Student: The target is a death domain-containing protein from Amphimedon queenslandica.

Target sequence: MATSTSPSSSSAHFINVCNKELNINDFYDIYEKIEQLSASWKQIAISLRLRINTVNKIEADCRGNTVTCLQKVLEYWLRKDYDYKRYGIPCWRRVCVAVKEGGGDPALADEIVREHPLPAMPPAGSTSSKDKSVTPETDEVAMSPASTDRATGN

Starting minibinder sequence: NNLSIAEKKKLFQRKYKEKDKMEDKYDEAVDKFKKTGLEEYKKLAAYYEIKAEELRKQILKIFPKQ

Tutor: Every structure and binding outcome here is a prediction, with no measured affinity behind it.

Student: What does Y16K do to the binder?

Tutor: It is predicted to weaken binding greatly. The tyrosine, in the binder's first helix, rests against target I46, L50, R51, I52 and V55 and hydrogen-bonds to the L50 backbone. With lysine, the complex cannot be placed reliably. A flexible, charged chain probably suits this largely hydrophobic patch poorly, and the starting sequence remains the working design.

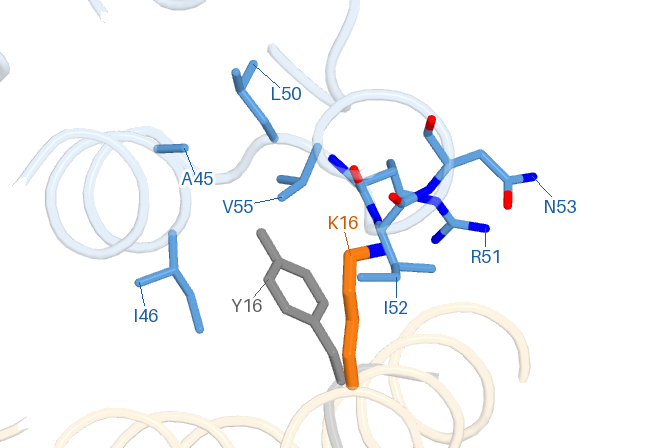
Y16K laid onto the earlier pose near target I46, L50 and I52, with the old side chain gray, the new one orange and target residues blue. These views use one predicted model apiece and draw its polar contacts as dashes; the text counts only contacts that most of the models share.

Student: And K10A+E23D?

Tutor: The pair is favored by the calculation and becomes the working design. Both sit in the first helix, where position 10 has no lasting target contact either way. E23 forms a salt bridge with target R51, while the shorter D23 pairs with target R86 and keeps the hydrogen bond to Y87. Binder D20 loses its bridge to R51, and binder Q66 gains contact with target A39. The new pairing may help, but neither change is tested alone.

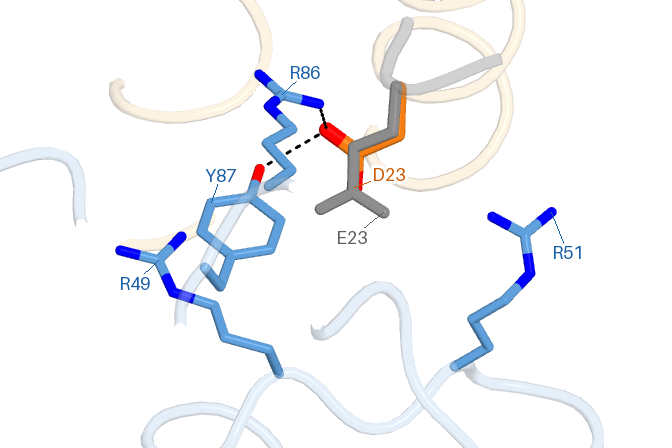
E23D with target R51, R86 and Y87.

Student: What about Q13L, in the same helix?

Tutor: Expect a much weaker binder. Leucine still lies against target I52 but cannot make glutamine's hydrogen bond to target N56. Binder D20 regains its salt bridge and Q66 loses its contact, but the missing hydrogen bond is the likeliest cause. Q13 stays.

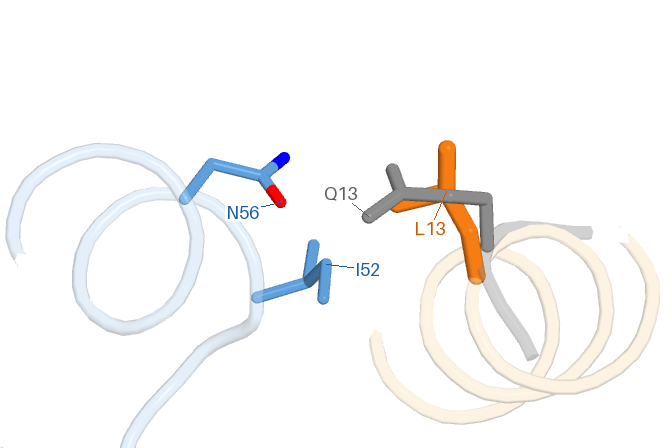
Q13L beside target I52 and N56.

Student: How does Y16E fare?

Tutor: It is strongly disfavored by the calculation. Tyrosine's contacts give way to an uncertain binding arrangement, even though target R51 offers an opposite charge nearby. Since both lysine and glutamate do badly, the site seems to need something other than charge.

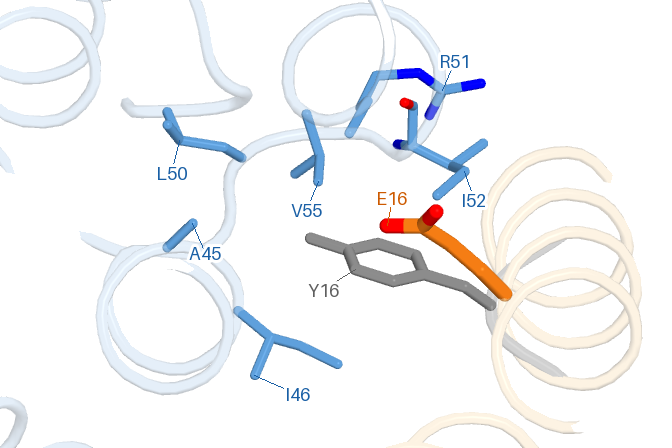
Y16E laid onto the earlier pose near target I46, R51 and I52.

Student: What happens with F63Y?

Tutor: This change is predicted to boost binding, so it joins the working design. In the loop after the binder's second helix, F63 only grazes target Q43. Y63 leans against target K42 and makes a backbone hydrogen bond to Q43. A more polar side chain may suit this polar edge of the site.

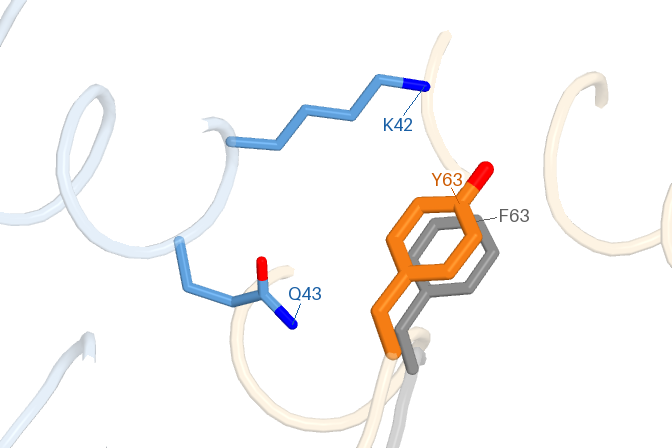
F63Y with target K42 and Q43.

Student: And F12L?

Tutor: It is expected to hurt badly. From the first helix, F12 reaches target K42 and V55, whereas leucine holds on to neither. The binder moves, gaining salt bridges to target R51 and R86 but losing the hydrogen bonds of its Q13 and Y16. The large ring may hold those neighbors in register, and it stays.

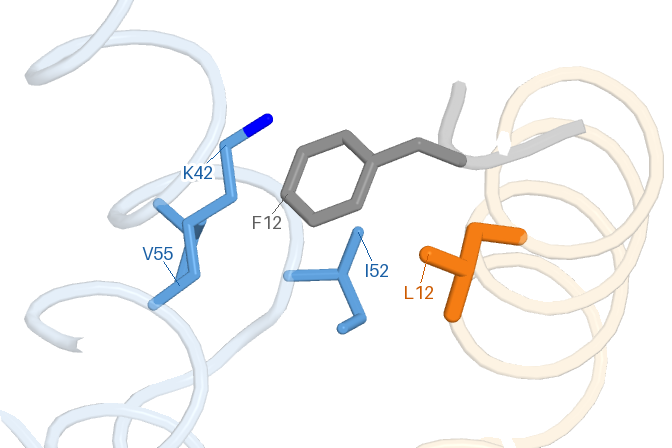
F12L near target K42, I52 and V55.

Student: What does Y63E do?

Tutor: Predicted binding is about the same. Glutamate gives up tyrosine's contact with target K42 and its backbone hydrogen bond, and only brushes Q43. Binder F12 also trades target V55 for I46. Those tyrosine contacts therefore seem dispensable, and polarity may be the better explanation of the earlier gain. The working design keeps Y63.

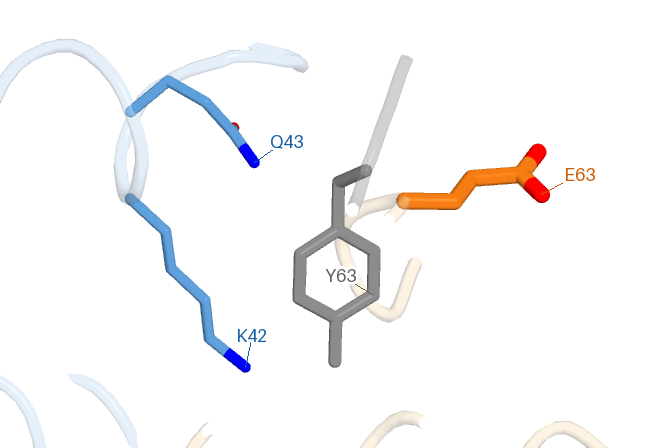
Y63E beside target K42 and Q43.

Student: How about Y16I+Q66M?

Tutor: Together they are predicted to diminish binding sharply. Y16 loses its ring and hydroxyl, while Q66, at the binder's tip, only skims target A39 and S40 beforehand. The variant has no dependable placement. Branched isoleucine may fill the tyrosine site poorly, though methionine could contribute too.

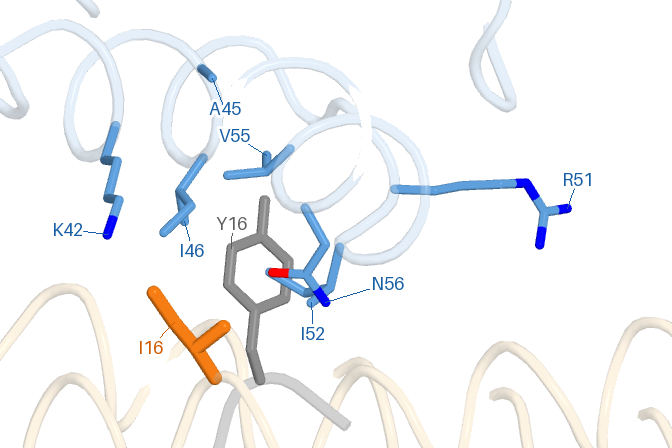
Y16I near target I46, R51, I52 and V55.

Student: And K17A+K19R, both in the first helix?

Tutor: That variant is expected to be a weaker binder. K17 lies along target I52, which alanine hardly reaches. R19 meets target I46 more fully than K19 does, but brings its positive charge close to target R49, and the binder settles differently. Lost packing or repulsion could be responsible, and both lysines stay.

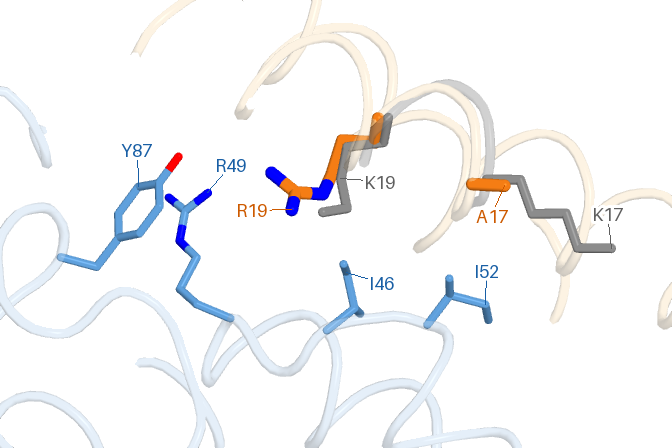
K17A+K19R with target I46, R49 and I52.

Student: What comes of R56E?

Tutor: The calculation strongly disfavors it. In the second helix, R56 lies against target I46 and R49 and forms a salt bridge with E101, despite the like charge of R49. Glutamate keeps the I46 contact and pairs with R49, but now sits near acidic E101. Binder E53 loses its own bridge to R49, and binder L60 loses contact with E101. One new salt bridge apparently cannot pay for that disrupted network.

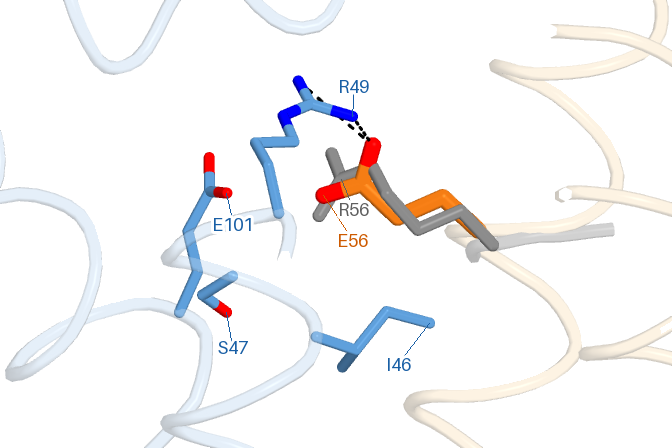
R56E among target I46, R49 and E101.

Student: What about L60R, a turn further along?

Tutor: It is predicted to weaken binding greatly. Leucine fits against target Q43, I46 and E101, and arginine retains only I46. No salt bridge to E101 appears, so the position seems to need a snug nonpolar fit more than an opposite charge.

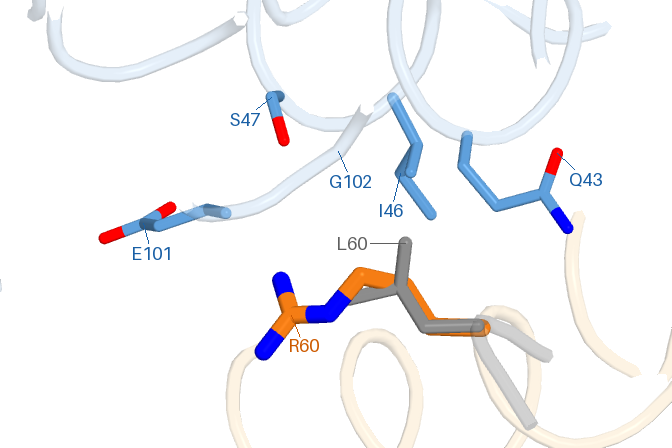
L60R near target Q43, I46 and E101.

Student: How does Y16F+D24W turn out?

Tutor: A much weaker binder is expected, with no trustworthy arrangement of the complex. Phenylalanine lacks the hydroxyl that can bond to the target L50 backbone, and tryptophan removes the acid that pairs with target R51. Either loss could matter, so this step does not isolate the hydroxyl's worth.

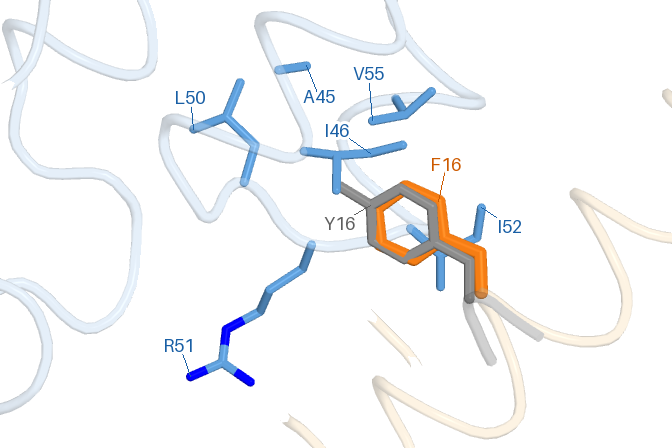
Y16F near target I46, L50 and R51.

Student: And I59L?

Tutor: It is predicted to strengthen binding and is carried forward. I59, in the second helix, presses against target I46, while leucine touches it only lightly. Binder F12 moves from target V55 to I46, and binder P64 gains a backbone hydrogen bond to target Q43. The benefit may be indirect, with leucine letting its neighbors settle, and leucine also generally favors helices.

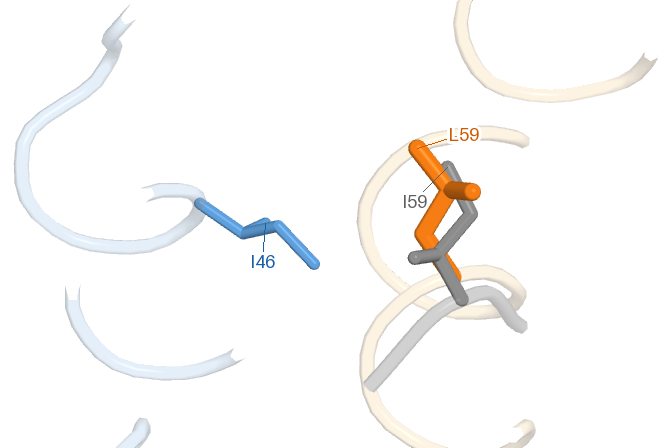
I59L beside target I46.

Student: What does D31Y do?

Tutor: It leaves predicted binding essentially unchanged. Neither side chain at this first-helix position makes a persistent target contact, which probably explains the indifference. The working design keeps D31.

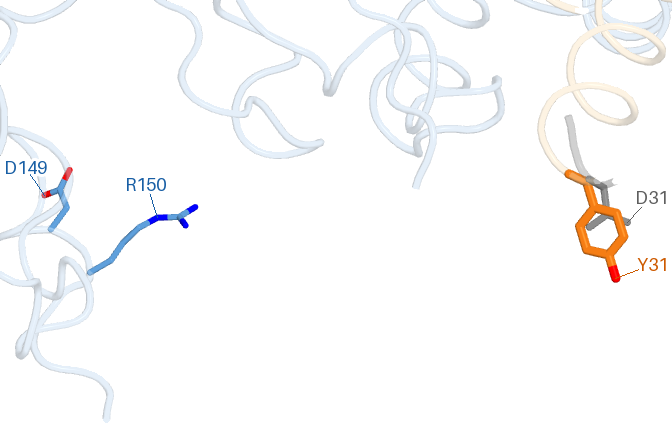
D31Y with target D149 and R150.

Student: How about F12L+D27N?

Tutor: The pair is expected to hurt. N27 replaces a like-charge encounter with target D83 by a hydrogen bond, which looks helpful. But F12 rests against target K42 and I46, leucine only grazes K42, and binder Q66 loses target A39. Given the earlier F12L result, leucine is the likelier cause. Neither change is kept.

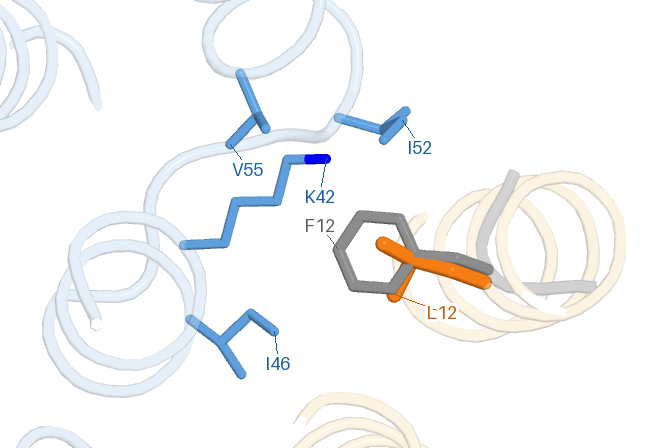
F12L near target K42 and I46.

Student: What happens with Y16H+L60F?

Tutor: It is predicted to diminish binding severely. Histidine hydrogen-bonds to the backbones of target L50 and I52, but loses tyrosine's contacts with I46 and V55. F60 keeps leucine's partners and adds target S47, while binder P64 and Q66 lose their contacts. Hydrogen bonds may not replace tyrosine's hydrophobic coverage, or the bulkier F60 may displace the tail.

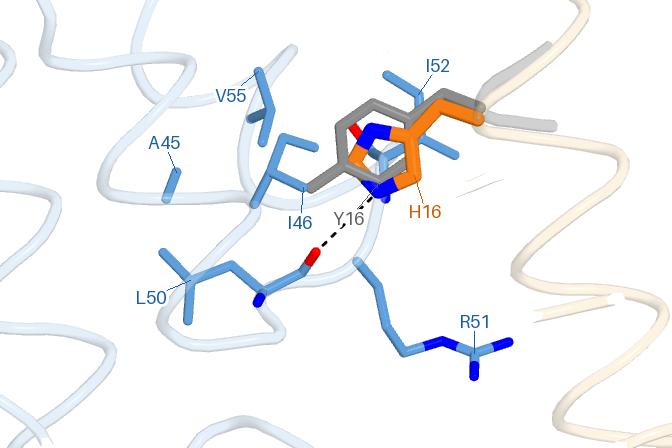
Y16H among target I46, L50, I52 and V55.

Student: And F12Q+D27E?

Tutor: This is disfavored by the calculation. Q12 hydrogen-bonds to target K42 in place of the ring's packing against K42 and I46, and E27 remains near the like charge of target D83. The binder repositions, and its Y63 and P64 lose their backbone bonds to target Q43. Losing the ring is a plausible cause, though E27 may share in it.

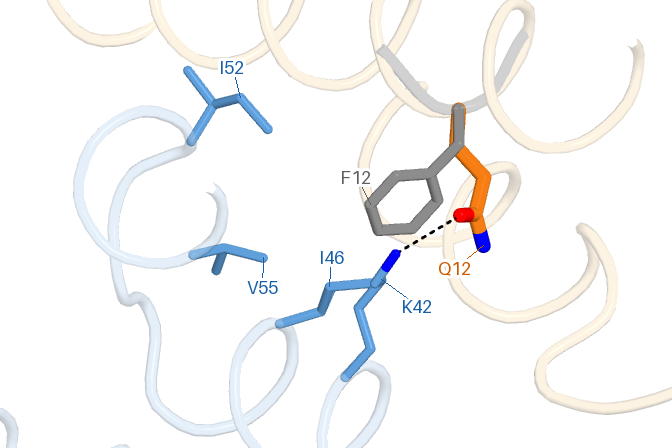
F12Q near target K42 and I46.

Student: What does F12V do?

Tutor: It is predicted to weaken binding. Valine keeps neither of the ring's contacts with target K42 and I46. The binder slides, losing its tail's backbone bonds to target Q43 and the contact with A39. As with leucine and glutamine, the side chain seems unable to fill the ring's place, so F12 stays.

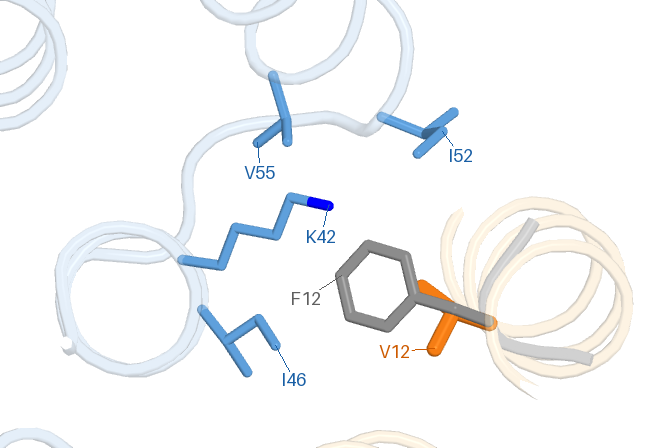
F12V near target K42, I46 and V55.

Student: Which design comes out best overall?

Tutor: The one carrying K10A+E23D+I59L+F63Y. It is expected to be a much stronger binder than the start, and its interface is modelled with confidence.

Final sequence: NNLSIAEKKALFQRKYKEKDKMDDKYDEAVDKFKKTGLEEYKKLAAYYEIKAEELRKQLLKIYPKQ

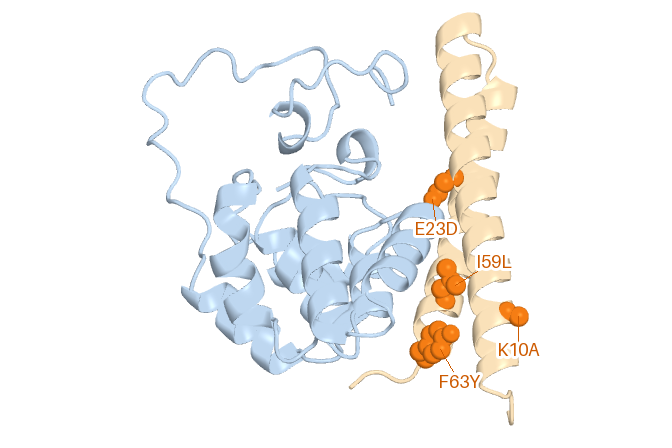
The whole final complex, with the target pale blue, the binder pale orange and side chains that differ from the start as orange spheres.

Student: So what does this target want from a binder?

Tutor: The predictions favor covering the hydrophobic surface around target I46, I52 and V55 with binder Y16 and F12. Tyrosine offers both a broad ring and a hydrogen bond to the target L50 backbone, while phenylalanine appears to steady the placement. Beside them, binder Q13 supplies an amide for target N56. In the second helix, the calculation prefers a basic R56 for target E101, a nonpolar L60, and leucine over isoleucine at 59.

Around that core, the favored design pairs binder acids with target arginines: D23 with R86, D24 with R51 and E53 with R49, though none is tested alone. Binder position 63 accepts tyrosine or glutamate, and position 31 seems to matter little.

The predictions argue against replacing binder Y16, shrinking F12, removing the amide at 13, reversing the charge at 56 or putting arginine at 60. A new salt bridge or hydrogen bond is not expected to make up for disturbing that core.